A tryptophan sits among the aromatic and acidic side chains of one helix of this target, a putative PIN family toxin from a bacterial toxin-antitoxin system. The starting design, an 83-residue minibinder, lay across that helix and its neighbours. Every structure and binding outcome here came from computer prediction, with nothing measured in the lab.

Target sequence: MRVVLDTCVIFQALYSQSGASHAILQMVRNGDLQIVISTPVFVEYCDVCLRKSSLELFELTEEDVWDVLNFIAYISVKIDIKYLLRPNLQDEGDNLIMELAFASDSRYLITKNVRDFTCNSDLHFDGVTVITPADFMQKVIRGKSK

Starting binder: QRPFDFDDPDDRAARAAALAALVPDFEGSDPFAEFAREFFRQLLEDYERASRSPRASPRFRRAYRRVIRYFGRLPASSRFRRR

The two are predicted to dock like this:
């Protein structure tokens, strides 16, 4: 199945090997799950995860983080979103992720911040289920418990 | 709202090993080299289109250029080339 990962999920997977976000990336590595990216979404992953403050929090080198980002870029299904208006990342960061989920025919948008995508009616997209990493592993994959 | 899943903070080595296991030894391979070259071309193309937008923010442009610079140097990197 095809899913979109919010940037916080990528961040969390770098931060903790025992969490649901890391387990999701293990499924992608094993071929059990397909993730999608667009170039602006991937750029967002890099912008957040390669900050000095992020590297200090992870206790990883820039090279360590690039290794994971290279893996994500290599293994992901690439979606060309030529017709999306990209006003800027300041105003529409969450909209970039949601638009990718809609354009890619993805079943799930996986995020720790479900309310950011469901409590705002302007971000409500039919056909995409917004779910936390923990709930995805437990309710969709069945038997991954934390 | 909820913090990330926090594991044992003193187990950095276990985390580094788990992350290394996610990243198989693909970066020196011919398929990765072809991917990186094509992805770099794609990044340049998309950046050129985005830069013509009146709404491309300075933060967005900097983030894009950082990624373009990284992928543009991969074929010449000693790590990528293995020697």
């Amino acid at each position: 199945m095809r899913v979109v990962l919010d940037t916080c999920v990528i961040f969390q997977a770098l931060y903790s090997q025992s969490g649901a976000s890391h387990a999701i990336l293990q499924m992608v590595r094993n071929g059990d799950l397909q993730i999608v990216i667009s170039t602006p979404v991937f750029v967002e992953y890099c912008d957040v995860c390669l900050r000095k403050s992020s590297l200090e929090l992870f206790e990883l080198t820039e090279e360590d983080v690039w290794d994971v980002l290279n893996f994500i870029a290599y293994i992901s299904v690439k979606i060309d979103i030529k017709y999306l208006l990209r006003p800027n990342l300041q105003d529409e960061g969450d909209n970039l992720i949601m638009e990718l989920a809609f354009a890619s025919d993805s079943r799930y948008l996986i995020t720790k911040n479900v309310r950011d995508f469901t409590c705002n009616s302007d971000l409500h997209f039919d056909g995409v289920t917004v779910i936390t990493p923990a709930d995805f592993m437990q309710k969709v994959i069945r038997g991954k418990s934390k | 709202q909820r913090p990330f899943d926090f594991d044992d903070p003193d187990d950095r080595a276990a985390r580094a090993a788990a992350l290394a296991a996610l990243v198989p030894d693909f970066e020196g391979s011919d398929p990765f080299a072809e991917f990186a070259r094509e992805f770099f071309r794609q990044l340049l193309e998309d950046y050129e289109r985005a830069s013509r937008s009146p709404r491309a923010s300075p933060r967005f442009r900097r983030a894009y250029r950082r990624v373009i610079r990284y992928f543009g140097r991969l074929p010449a990197s000693s790590r990528f080339r293995r020697r």

The binder's first helix met the target around L14 and Q17, and the following loop crossed target F71 and Y74. Its second and third helices reached target T39, F42 and the tryptophan, W66. Each trial edited the binder and was compared with the reference, the best design up to that point.

## Trial 1: F6→Y/R15→Y

Binder F6 rested against target Y15. Binder R15 touched target Y15 and Q17 and hydrogen-bonded to the backbone of F58. Changing both to tyrosine was predicted to weaken binding greatly, so the starting design remained the reference.

The binder settled into a different position. Its Y6 only grazed target E59, while its new Y15 hydrogen-bonded to the backbone of target L14 and leaned on Q17 and L60. Neither kept hold of target Y15. A rigid ring may fit poorly where a flexible arginine had been, but either edit could be responsible.

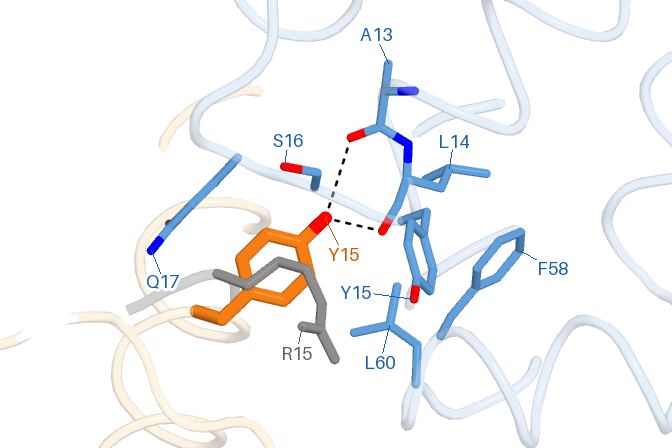
R15→Y near target L14, Y15, Q17, F58 and L60, with the old side chain gray, the new one orange and target residues blue. These views use one predicted model apiece and draw its polar contacts as dashes; some don't hold up in repeat predictions, and the text doesn't count them.

## Trial 2: E27→L

In the loop after the first helix, binder E27 hydrogen-bonded to target N70 and lay close to the negatively charged D67. With leucine there, predicted affinity increased, and this design became the reference.

L27 nestled against both D67 and N70. Removing the repulsion between acids probably outweighed the lost hydrogen bond, and leucine still covered that part of the target helix.

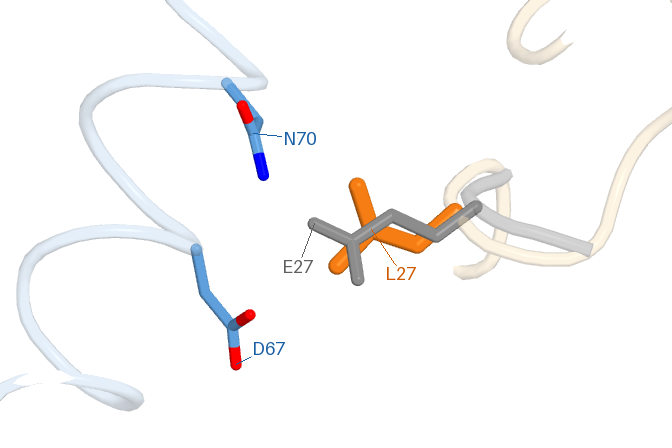
E27→L beside target D67 and N70.

## Trial 3: F60→L/P75→V

Both edits were in the third helix, where binder F60 lay against target P40 and binder P75 had no lasting contact. The pair was predicted to improve binding, and both were carried into the new reference.

Binder L60 now touched target E92, which also gained hydrogen bonds from binder S57 and a salt bridge from R59. V75 stayed clear of the target. The smaller leucine may have let this region approach E92, or replacing proline may have steadied the helix. The edits were never tested separately.

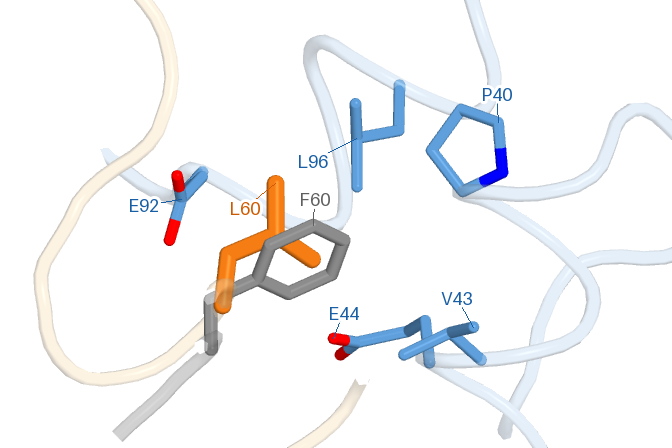
F60→L among target P40, V43, E44, E92 and L96.

## Trial 4: D46→S

Binder D46, in the second helix, touched and hydrogen-bonded to target T39 while sitting near the acidic D80. Serine left predicted affinity essentially unchanged and was not kept.

S46 still touched T39, but both the hydrogen bond and the nearby like charge were gone. Those effects may have cancelled.

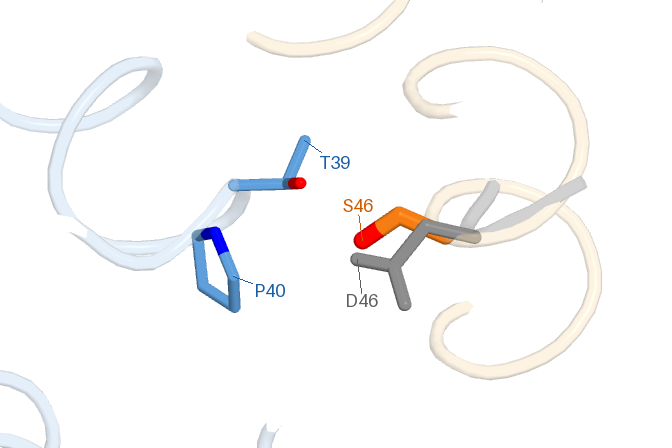
D46→S next to target T39 and P40.

## Trial 5: R12→T

R12, in the binder's first helix, lay against target E59. Swapping it for threonine made no real difference to predicted binding, and the reference stood.

T12 formed a hydrogen bond with E59. Apparently a short polar side chain could serve here about as well as a long, positive one.

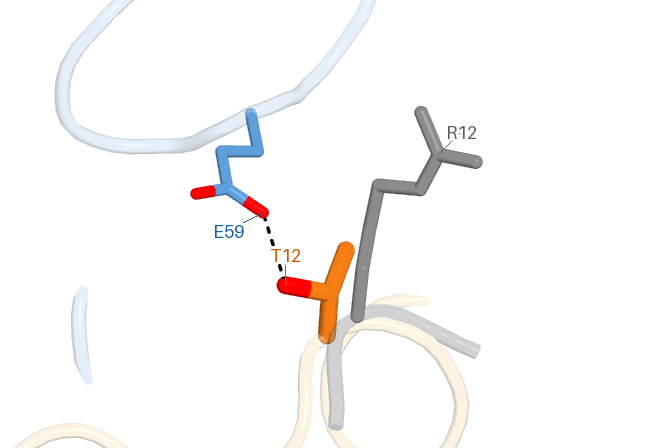
R12→T alongside target E59.

## Trial 6: F32→L/F35→R

These phenylalanines belonged to the binder's second helix. F32 covered target N70 and Y74, and F35 covered A73, Y74 and K78. The edits were predicted to impair binding and were dropped.

L32 only brushed Y74. R35 touched Y74 and hydrogen-bonded to its backbone, but brought a positive charge close to target K78. Binder L27 and L60 also lost their contacts, although F39 gained some. Reduced aromatic contact and charge repulsion are both plausible causes, and this trial could not separate them.

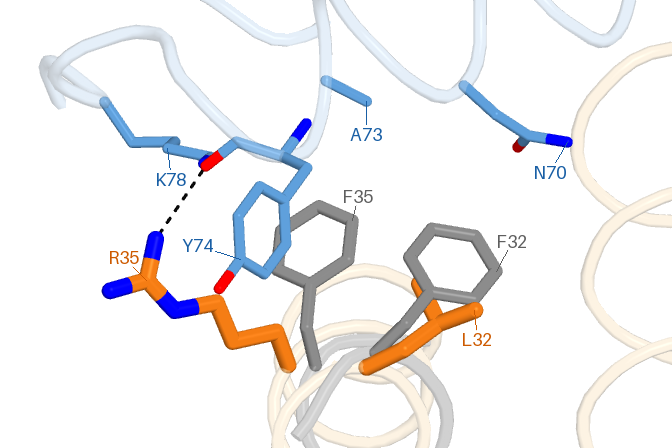
F32→L/F35→R facing target N70, A73, Y74 and K78.

## Trial 7: P54→W

Binder P54 sat in the loop before the third helix, with no persistent hold on the target. Predicted affinity was about the same with tryptophan, so proline stayed.

W54 found no stable partner either. A large ring presumably offers little unless it has a surface to settle on.

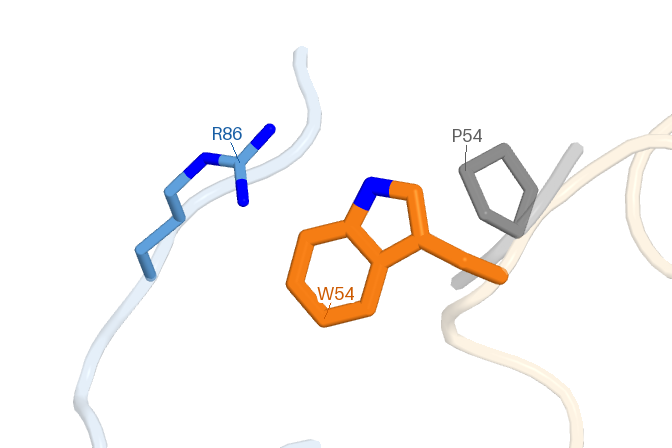
P54→W in the vicinity of target R86.

## Trial 8: P31→V

Early in the second helix, binder P31 made glancing contact with target Y74. Valine was predicted neither to strengthen nor to weaken binding, and it was not adopted.

V31 sat more fully against Y74. That may have added little because binder F26, F32 and F35 already surrounded the tyrosine.

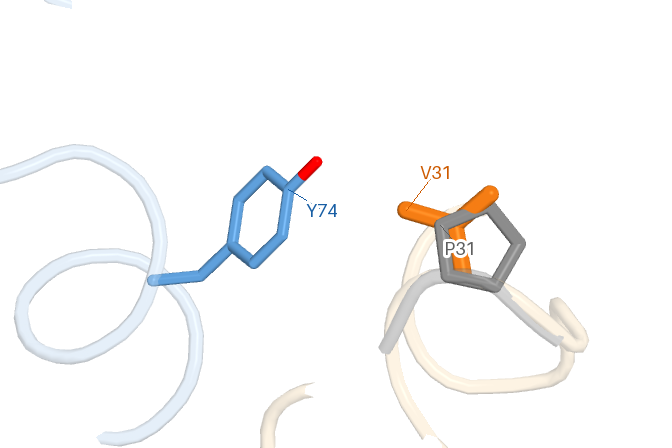
P31→V beside target Y74.

## Trial 9: F4→W

F4, near the binder's N-terminus, had no consistent contact with the target. Enlarging it to tryptophan left predicted binding much as it was, and the reference was unchanged.

W4 did reach target S18, but touching a small polar residue at the edge of the site seemed to be worth little.

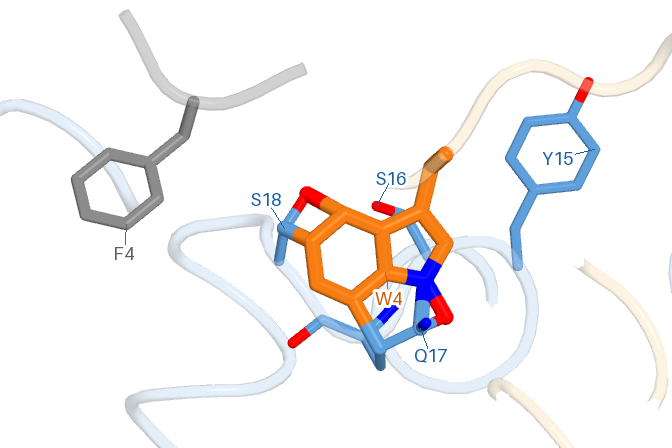
F4→W near target Y15, S16, Q17 and S18, with the old binder overlaid on the new pose.

## Trial 10: F4→M

The same unengaged binder phenylalanine was changed to methionine. Predicted affinity held level, and F4 was retained.

M4 did not engage the target, though binder R15 picked up a contact with target Q17. Taken with the tryptophan result, this suggested that position 4 contributed little.

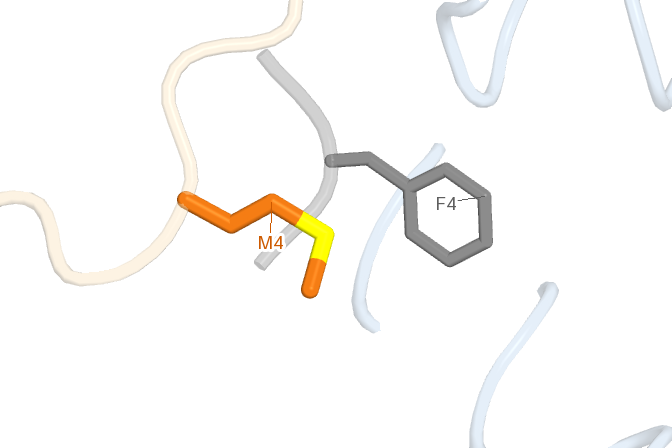
F4→M, with the old binder overlaid on the new pose and no target residue near enough to draw.

## Trial 11: Q42→E/D46→S

In the reference, binder Q42 had no regular contact, while D46 hydrogen-bonded to target T39 near D80. Together the edits had no appreciable effect on predicted binding, and neither was kept.

E42 skimmed T39, and S46 touched it without a hydrogen bond. Elsewhere, binder R12 formed a salt bridge with target E59. Since D46→S alone had also been neutral, the added glutamate probably mattered little.

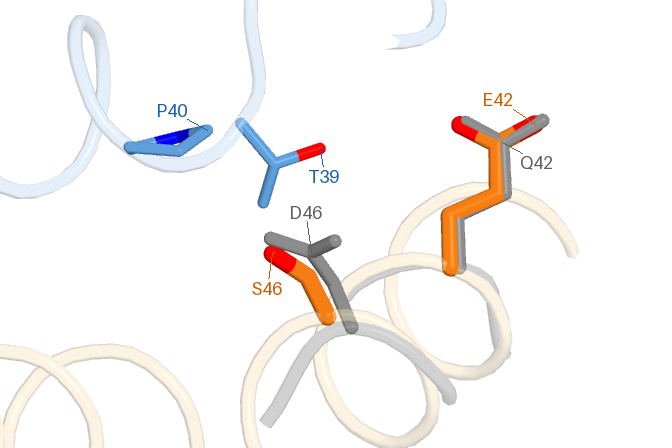
Q42→E/D46→S near target T39 and P40.

## Trial 12: S57→D

Just before the third helix, binder S57 hydrogen-bonded to target E92 through its side chain and backbone. Predicted affinity stayed about level with aspartate, and the reference kept its serine.

D57 did not engage the target, as might be expected of an acid near a glutamate. Binder R59 and L60 also let go of E92, while binder L60 met target P40, A63 met V43 and F39 met T39. These contacts may have compensated, which suggests that the links to E92 were replaceable.

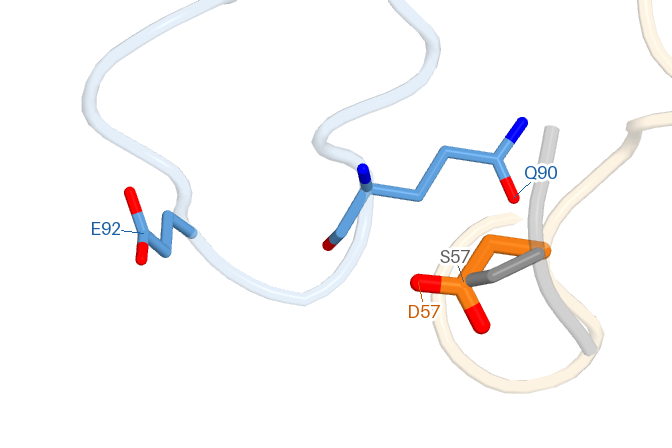
S57→D near target Q90 and E92.

## Trial 13: F26→H

F26, in the binder's loop after the first helix, lay against target F71 and Y74. Histidine produced no clear change in predicted affinity and was not carried forward.

H26 kept no firm contact with either ring. The contacts do not explain why that loss cost so little.

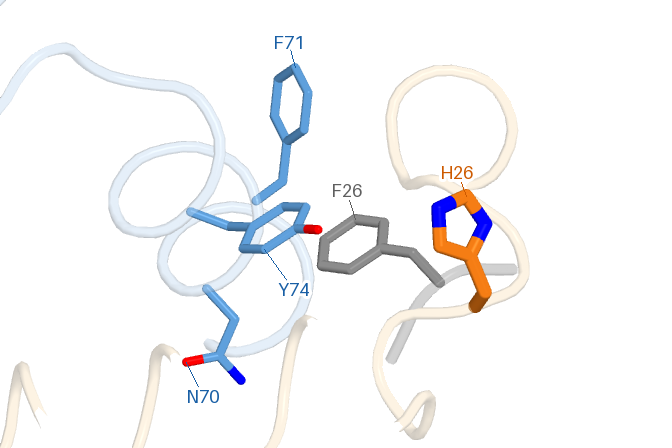
F26→H near target N70, F71 and Y74.

## Trial 14: V23→T/P31→G

Binder V23 touched target D67, V68 and F71, while P31 grazed Y74. With threonine and glycine in their places, binding was predicted to be comparable, and the reference stood.

T23 kept V68 and F71 but lost D67, and G31 still grazed Y74. Binder L60 also slipped off target E92. Threonine has nearly the shape of valine, which probably preserved the hydrophobic contacts.

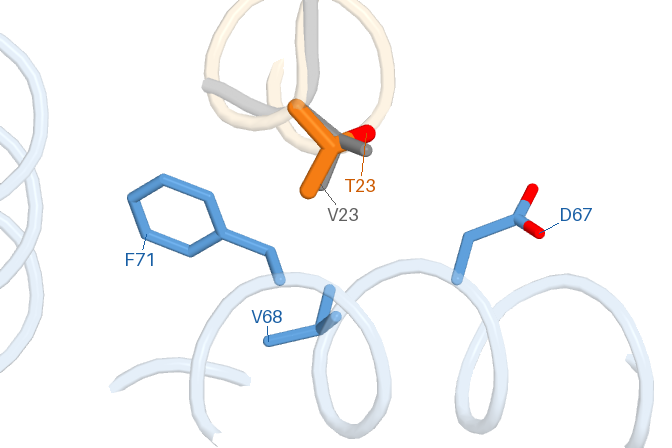
V23→T beside target D67, V68 and F71.

## Trial 15: F26→K

Binder F26, the neighbour of target F71 and Y74, was this time replaced by lysine. Predicted affinity scarcely moved, so the phenylalanine remained.

K26 formed no lasting contact, while binder F39 gained target T39 and A63 gained V43. With both histidine and lysine tolerated, the ring at 26 appeared dispensable, perhaps because other binder residues also covered F71 and Y74.

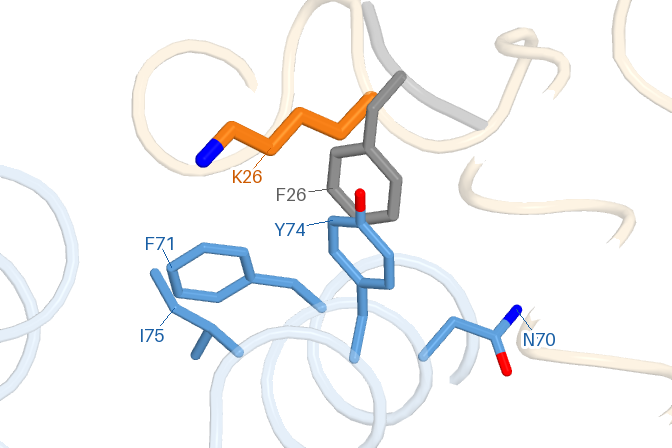
F26→K near target N70, F71, Y74 and I75.

## Trial 16: R15→M

In the reference, binder R15 touched target Y15, hydrogen-bonded to the F58 backbone and formed a salt bridge with E59. Methionine gave similar predicted binding and was not adopted.

M15 lay along target L14, Y15, S16 and Q17, and this broader contact may have offset the lost polar bonds. Losing the arginine's charge therefore seems unlikely to explain trial 1 alone. Unlike tyrosine in that trial, flexible methionine stayed in touch with target Y15.

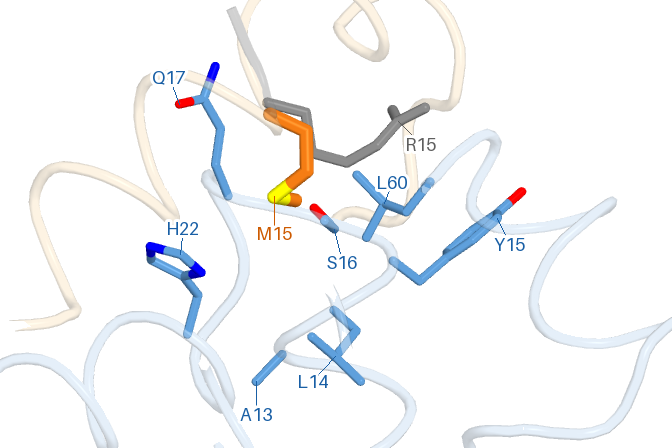
R15→M among target L14, Y15, S16, Q17 and their neighbours.

## Trial 17: L19→E/Y64→P

Binder L19, in the first helix, sat against target L14, L60 and V68. Binder Y64, in the third, hydrogen-bonded to target T39 and touched T39, P40 and V43. The edits were predicted to diminish binding drastically and were discarded.

The complex could not be modelled reliably, so no new contacts could be read. Glutamate would put a charge in a hydrophobic pocket, while proline would remove the tyrosine's contacts and could break the helix. Either might account for the result.

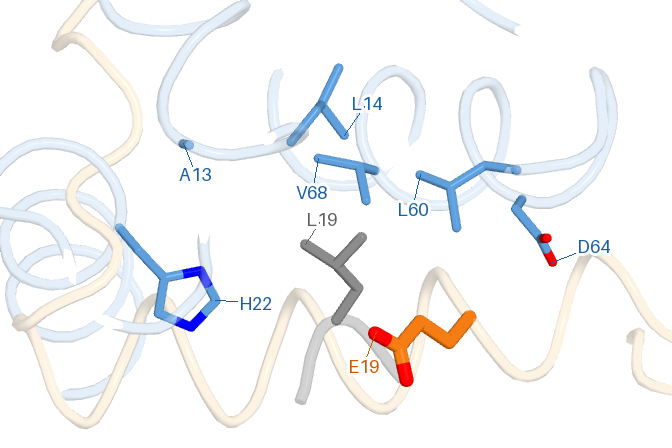
L19→E near target L14, L60, D64 and V68, with the variant overlaid on the earlier design's pose.

## What the target wants

The best design overall came from trial 3 and carried E27→L/F60→L/P75→V. Its predicted affinity was higher than the starting design's, and its interface was modelled with confidence.

Final binder: QRPFDFDDPDDRAARAAALAALVPDFLGSDPFAEFAREFFRQLLEDYERASRSPRASPRLRRAYRRVIRYFGRLVASSRFRRR

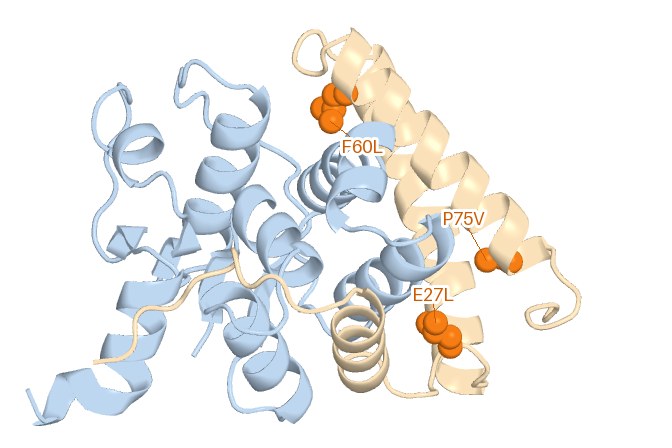
The final complex, with the target pale blue, the binder pale orange and side chains that differ from the start as orange spheres.

The predictions favor an uncharged, hydrophobic residue at binder position 27, against target D67 and N70. This was the only gain traceable to a single edit. They also favor L60 with V75 as a pair.

The modelled interface rested largely on nonpolar side chains: binder L19 in the pocket of target L14, L60 and V68, binder F32 and F35 around target Y74, and binder Y64 over target T39, P40 and V43. These are worth preserving, although they were only edited in pairs. Binder F39, V67, Y70 and F71 covered target F42 and W66, and binder R59 paired with target E44, D47 and E92, but none was tested.

Binder positions 4, 12, 23, 26, 31, 42, 46, 54 and 57 tolerated the replacements tried, and position 15 accepted either arginine or methionine. The predictions argue against an acid at 27 and against the combinations of tyrosines at 6 and 15, leucine at 32 with arginine at 35, and glutamate at 19 with proline at 64. Overall, they favor covered hydrophobic patches, intact helices and no like charge facing target D67.